# Binder design against phosphoribosylformylglycinamidine cyclo-ligase

The target is phosphoribosylformylglycinamidine cyclo-ligase from Pseudomonadota.

Target sequence: MRKIIDVSGCDPQTTLLEGKPLADHLLEPTRIYVKSVLELIENVDVHAIAHLTGGGFWENIPRVLPENTQAVINESSWQWPAIFTWLQTAGNVSRHEMYRTFNCGVGMVIALSAPEADKALALLNEKGENAWKIGIIKASDSEQRVVIE

Starting minibinder: QSLKERLAAIKAKYQDATSREANDEFLEALEEAYGDNFKKMREENGFEPEVIFGPDNTLSRSGREFLKKHYFGLN

Predicted structure:
């Protein structure tokens, strides 16, 4: 990561990304989920929650999965915030490592039944979250617990 | 203690929290409270769940640690 900035020759305080200094993108505060998630769990039968911290998609999602299931993440369901695209390009970071090291714009993963998905999305979006359907959980014998495709 | 009781206790403790630290504690408490709930429901009920989430449009803890470690030389 330090190598990314050093090799690129970029000054985070003067290099612009979407009209803001790169440093501002890197220093933006963590999103606070308390009120939105409490409202959700009171109105929808949520089955599991995974906060995407260190280990990203690969390590955090399997901890909440039932035996013999696989999370299939639809990569085209969202666009990476520009800071992550910049980091990947500037650092020549593999796609796999990007999903391990960073959340790539995904703060948490919430599992619930398919019939409740539209209600959950409407509730989260009304509370100001940018929520969407990223994928599914399916039966699988694969040792690979998470697929991003 | 039932999942509903655990969630009620979490709400009582965190409902007015506004700090990043309390947010992280809240999410950790939720993950613990749910525990193997999904595994148990899958075994009992059989269903095809979907994965939904609210995006974090900002670099969170990882972005600040990146700057500390790789731009400012702090650990």
């Amino acid at each position: 990561m330090r190598k990314i900035i050093d090799v690129s020759g970029c000054d985070p305080q003067t290099t612009l990304l979407e009209g803001k200094p790169l440093a501002d993108h890197l220093l933006e505060p963590t999103r606070i989920y308390v009120k939105s998630v409490l409202e959700l769990i009171e109105n929808v039968d949520v089955h599991a929650i995974a906060h995407l911290t260190g280990g990203g998609f690969w390590e955090n999602i399997p901890r909440v999965l039932p035996e013999n299931t696989q999370a299939v993440i639809n990569e085209s369901s969202w666009q990476w915030p520009a800071i992550f695209t910049w980091l990947q390009t500037a650092g020549n970071v593999s796609r796999h490592e990007m999903y391990r090291t960073f959340n790539c714009g995904v703060g948490m993963v919430i599992a619930l039944s398919a019939p409740e998905a539209d209600k959950a999305l409407a509730l989260l979006n009304e509370k100001g979250e940018n929520a969407w359907k990223i994928g599914i959980i399916k039966a699988s014998d694969s040792e690979q617990r998470v697929v991003i495709e | 203690q039932s999942l509903k009781e655990r969630l009620a206790a979490i709400k009582a403790k965190y409902q007015d929290a506004t700090s990043r630290e309390a947010n992280d504690e809240f999410l950790e408490a939720l993950e613990e409270a749910y525990g193997d709930n999904f595994k148990k429901m899958r075994e009992e009920n059989g269903f095809e769940p979907e994965v939904i989430f609210g995006p974090d449009n900002t670099l969170s803890r990882s972005g600040r640690e990146f700057l500390k470690k790789h731009y400012f030389g702090l650990n």

All structures and outcomes here are computed rather than measured, so experiments might tell a different story.

## The central helix and the contacts at the target's N-terminus

What does R64G/H70L do to the starting design? The binder's Arg64 lies against target Leu27 and hydrogen-bonds to Thr30 and the Glu28 backbone, while its His70 rests on target Met1.

Predicted binding is about the same, and the start remains the running best. The pose shifts, Gly64 has no lasting contact, and Leu70 only grazes target Ile4. The old contacts may be dispensable, or the shift may compensate for them.

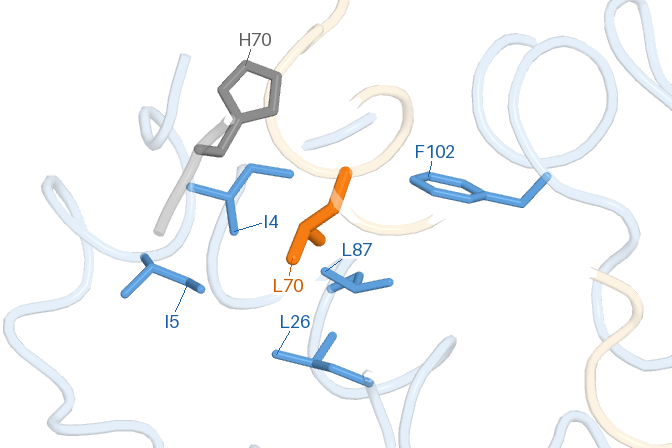
H70L, with the old binder overlaid on the new pose, the old side chain gray, the new one orange, and target Ile4, Ile5, Leu26, Leu87 and Phe102 blue. Each close-up shows one of several predicted models, with close polar atoms joined by dashes; the text follows the consensus of the predictions, so the two can differ.

How does F26N/Y71M fare? Phe26, on the binder's central helix, covers target Val34, Val37 and Leu38, and Tyr71, on its last helix, meets target Ile5 and Pro12.

The variant scores far below the running best. Asn26 reaches only target Val34, and Met71 moves to target Ile4. A small polar amide probably covers this hydrophobic helix face poorly, though either replacement could contribute.

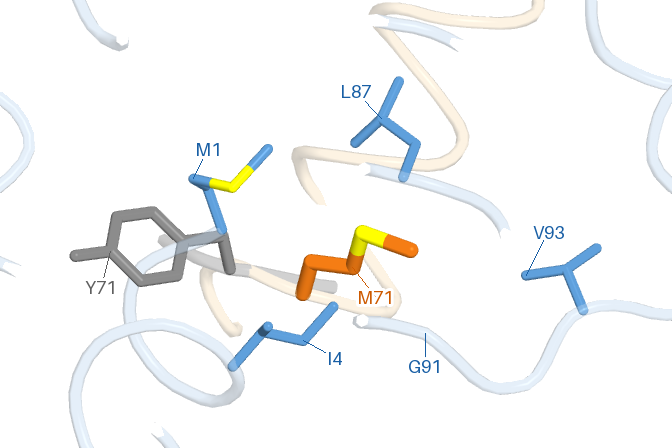
Y71M near target Met1, Ile4, Leu87, Gly91 and Val93, with the old binder overlaid on the new pose.

What follows from L27F/H70E? The binder's Leu27 sits against target Tyr33, His51 and Met108, and its His70 against target Met1.

The two designs score about level, so the pair is not kept. Phe27 adds target Val37, Glu70 has no regular partner, and the binder's Arg64 loses its hydrogen bonds. There seems to be room for a ring at position 27, with no evident benefit in this pairing.

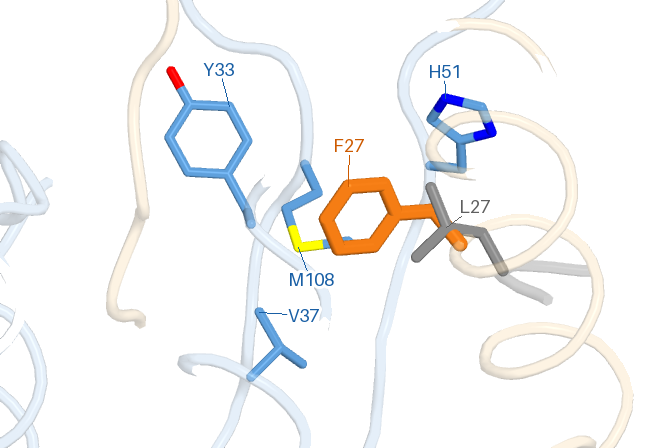
L27F among target Tyr33, Val37, His51 and Met108.

Where does N23E/F38M rank? The binder's Asn23 touches target Ile32 and hydrogen-bonds to the backbone of Arg31 and Tyr33. Farther along the helix, Phe38 contacts target His47, Ala48, Pro66, Ala111 and Ile137.

It scores much like the running best, which stays. Glu23 retains the bond to target Tyr33, loses the one to Arg31 and reaches Val34. Met38 keeps all the ring's partners, suggesting that a long, flexible hydrophobic side chain can stand in here.

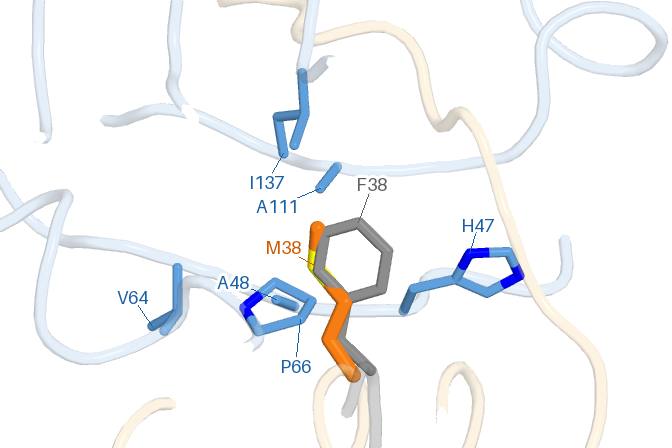
F38M beside target His47, Ala48, Pro66, Ala111 and Ile137.

What happens with E31Q alone? Glu31, midway along the binder's central helix, leans on target Ile49 and hydrogen-bonds to the His51 backbone.

Predicted binding is stronger, and this becomes the running best. Gln31 preserves those contacts and adds target Ala50 and Val64, while the binder's Asp24 now meets target His51. A neutral amide is probably easier to bury among nonpolar groups than a carboxylate.

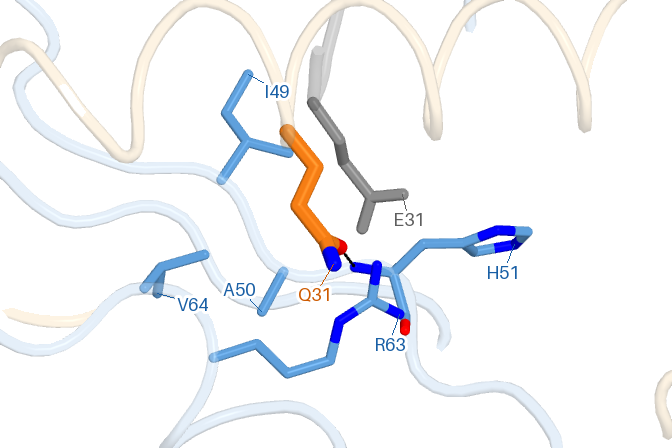
E31Q with target Ile49, Ala50, His51, Arg63 and Val64.

## The strand and its flanking helices

With Gln31 in place, what does L7M/I52V do? Leu7, on the binder's first helix, skims target Ile41. Its strand residue Ile52 pairs backbones with target Ile134 and Gly135 and nestles against Val109, Ile136 and Ile137.

This is a poorer predicted binder and is dropped. Met7 settles onto target Ile41, but Val52 pairs with target Ile110 and touches Leu112 and Leu121, much as Ile52 does in the starting model. The altered strand alignment may be the cost, although neither replacement is tested alone.

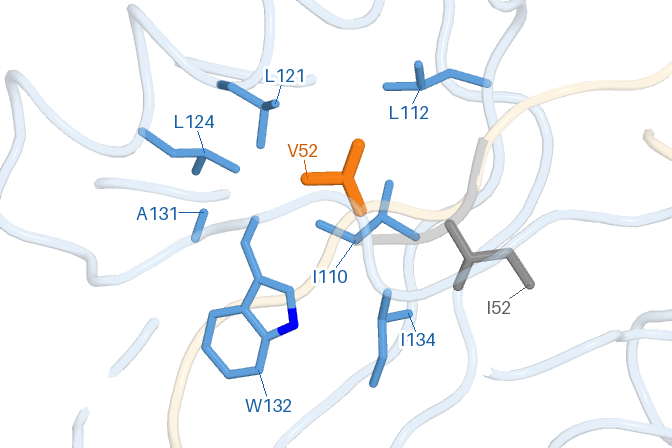
I52V near target Ile110, Leu112, Leu121, Trp132 and Ile134.

How does K68L/H70A compare? On the binder's last helix, Lys68 has no consistent target partner, and His70 now just brushes target Lys3.

Predicted binding hardly moves, leaving the running best in place. Leu68 makes only glancing contact with target Leu26, as does Ala70 with target Met1 and Arg2. Both positions appear peripheral in this pose.

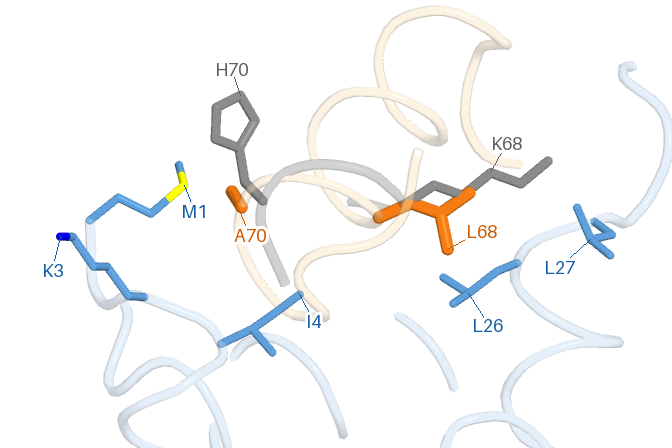
K68L/H70A with target Met1, Lys3, Ile4, Leu26 and Leu27.

What about A17R/R61V? Ala17, in a binder loop, lightly touches target Ile32 and Val34, while Arg61, on the last helix, has no persistent contact.

This round also scores level and is not carried forward. Arg17 grazes target Val34, and Val61 grazes target Thr30, probably burying too little surface to matter.

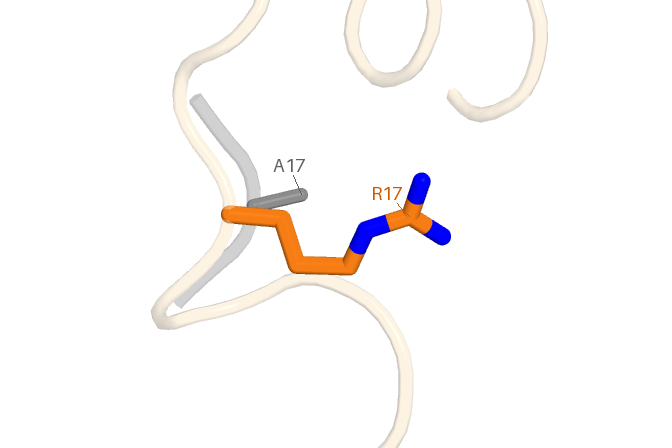
A17R, with no target residue close enough to be drawn.

What is the effect of P55V/D56S, at the end of the binder's strand? Pro55 contacts target Tyr33, Met108 and Ile110 and pairs with the Gly107 backbone. Asp56 forms a salt bridge with target Arg31, bonds to Tyr33 and Asn130, touches Trp132, and lies near the negatively charged Glu129.

The variant is expected to be a far stronger binder and becomes the running best. Val55 gains backbone hydrogen bonds with target Met108 and Tyr33. Ser56 gives up the salt bridge but keeps its backbone bonds to target Tyr33 and Asn130. Valine supplies the backbone NH that proline lacks, and serine removes a like-charge encounter, so either or both could explain the gain.

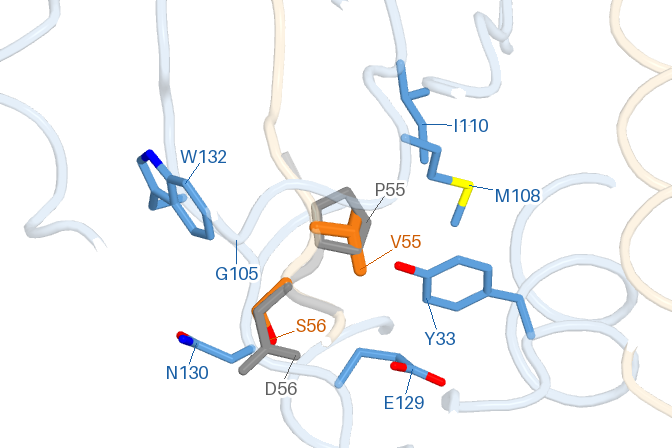
P55V/D56S among target Tyr33, Met108, Ile110, Glu129, Asn130 and Trp132.

How does this design respond to I52W/S60L? The binder's Ile52 lies among target Ala71, Val109 and Ile134 through Ile137, and its loop residue Ser60 skims target Leu52 and Asn103.

Predicted binding is far weaker, so both replacements are discarded. Trp52 keeps its backbone pairing and extends to target Ile61, Ile110 and Ala111, while Leu60 meets target Leu26, Ile83 and Phe84. However, the binder's Glu50 loses its bond to target Leu112, and its Val55 the bond to target Tyr33. Added bulk at either site may strain the strand's fit.

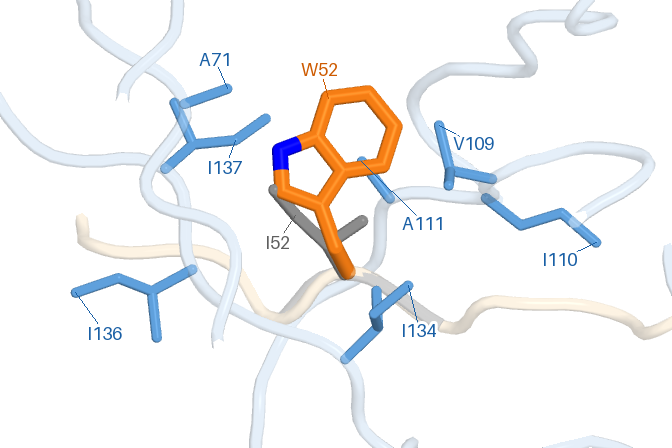
I52W with target Ala71, Val109, Ile110, Ala111, Ile134, Ile136 and Ile137.

What does T58H do by itself? Thr58, in the loop after the binder's strand, touches target Glu28 and Thr30, and its backbone bonds to target Asn103.

It scores below the running best and is set aside. His58 keeps target Glu28 and Asn103 but loses Thr30, and the binder's Phe66, Tyr71 and Phe72 also shed contacts. Compact threonine may be better at positioning this loop and the helix beyond it.

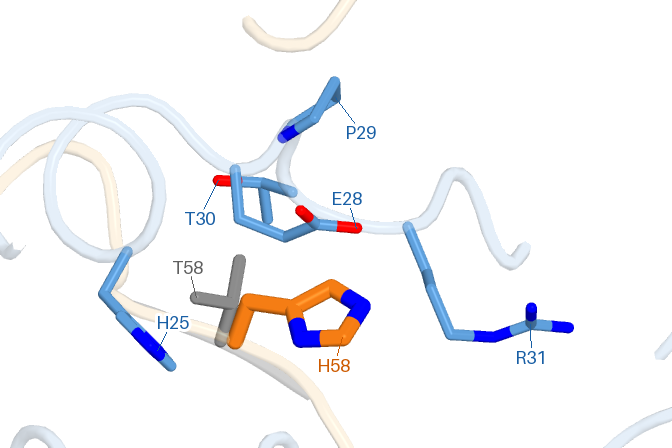
T58H beside target His25, Glu28, Pro29, Thr30 and Arg31.

## Side-chain packing along the helices and strand

Where does F38L/H70L land? The binder's Phe38 spans target His47, Ala48, Pro66 and Ile137, while its His70 makes faint contact with target Ile4 and Ile5.

The result is a poorer predicted binder, and the running best stands. Leu38 holds only target Ala48 and Pro66, although Leu70 now lies along target Met1 through Ile4. Leucine at 38 may lack the reach of phenylalanine or methionine, but this round does not isolate it.

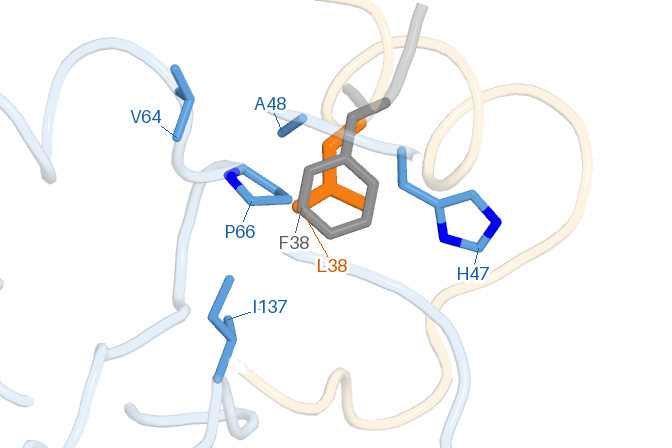
F38L near target His47, Ala48, Val64, Pro66 and Ile137.

And N23V/H70L? The binder's Asn23 touches target Ile32 and bonds to the Tyr33 backbone, with binder His70 again at the edge of target Ile4 and Ile5.

This variant is expected to be a weaker binder and is not kept. Val23 contacts target Ile32 and Val34 without the hydrogen bond, and Leu70 meets target Lys3 and Ile4. The Glu23 variant keeps that bond and scores level, so its loss is a plausible cause, though Leu70 may contribute.

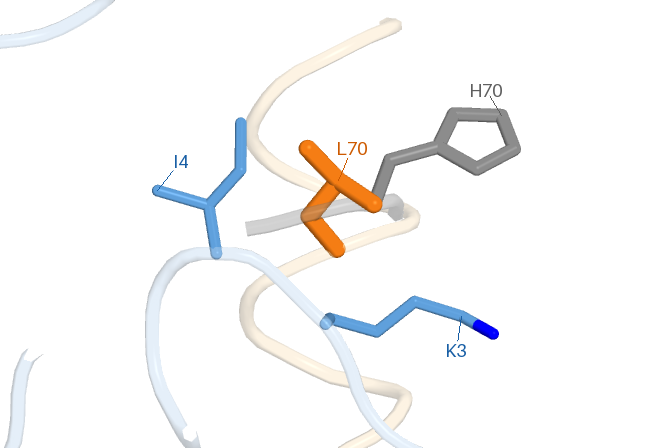
H70L next to target Lys3 and Ile4.

What comes of V51I/I52L in the binder's strand? Val51 pairs with target Leu112 and touches Ala114 and Lys133. Ile52 pairs with target Ile134 and Gly135, amid Ala71, Val109, Ile136 and Ile137.

Predicted binding is essentially unchanged, as is the running best. Both residues keep their backbone bonds, Ile51 adds target Ala117, and Leu52 trades packing against target Ile134 for Ala111. Set beside the valine and tryptophan variants, this suggests that position 52 suits a side chain of isoleucine's size.

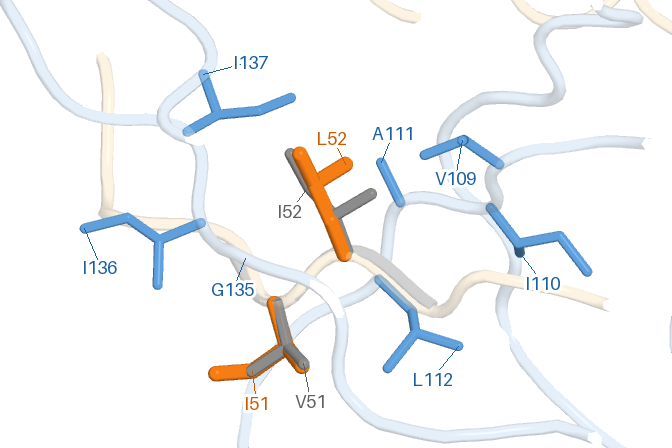
V51I/I52L with target Val109, Ala111, Leu112, Gly135, Ile136 and Ile137.

How does F26V/H70N turn out? The binder's Phe26 still covers target Val34, Val37 and Leu38, and its His70 brushes target Ile4 and Ile5.

It scores far below the running best and is dropped. Val26 reaches only target Val34, Asn70 grazes target Arg2 and Lys3, and the binder's Lys11 loses target Leu38. Polar asparagine and nonpolar valine forfeit the same contacts at position 26, so the ring's size probably matters, although both come with a second replacement.

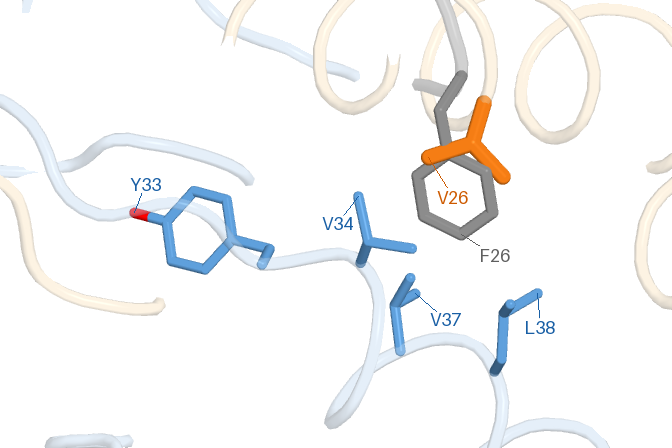
F26V facing target Tyr33, Val34, Val37 and Leu38.

What does L7A/L67V do? Leu7, on the binder's first helix, only skims target Ile41, and Leu67, on its last helix, rests on target Leu87.

This is a better predicted binder and becomes the running best. Ala7 still grazes target Ile41, while Val67 keeps target Leu87 and adds Phe102. The binder's Lys11 and Leu30 gain contact with target Glu42 and Ile41, respectively. Smaller side chains may let the helices settle closer, but the credit cannot be divided.

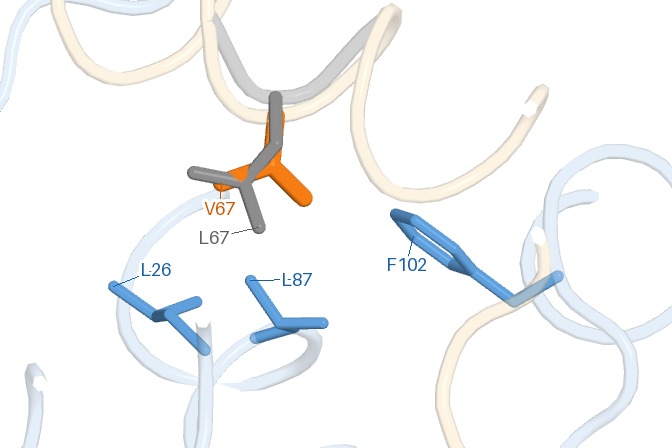
L67V among target Leu26, Leu87 and Phe102.

## The whole interface

The overall best design carries L7A/E31Q/P55V/D56S/L67V. It scores far above the start, and its interface is modelled with confidence.

Final sequence: QSLKERAAAIKAKYQDATSREANDEFLEALQEAYGDNFKKMREENGFEPEVIFGVSNTLSRSGREFVKKHYFGLN

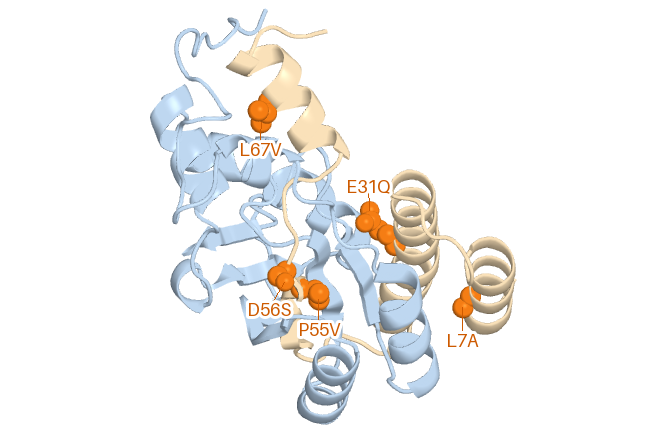
The final complex, with the target pale blue, the binder pale orange, and side chains that differ from the start as orange spheres.

On the binder's central helix, the predictions favor a large hydrophobic ring at 26 over target Val34, Val37 and Leu38, and a far-reaching nonpolar side chain at 38 spanning target His47, Pro66 and Ile137. They also favor a side chain at 23 that can hydrogen-bond to the target Tyr33 backbone, and neutral glutamine over glutamate at 31.

Along the binder's strand, they favor backbone pairing with the target, a medium-sized aliphatic residue at 52, and valine at 55 together with a small uncharged residue at 56. Threonine is preferred to histidine at 58, and the compact pair Ala7 and Val67 to the leucines they replace. No replacement tried at binder positions 17, 61, 64, 68 or 70 comes with a predicted gain.

The changes to avoid, inferred mostly from paired replacements, are shrinking the binder's residue 26, shortening the reach of 38, removing the hydrogen bond at 23, and making 52 smaller or much bulkier. Extra hydrophobic contact is not enough when it comes with lost hydrogen bonds along the strand.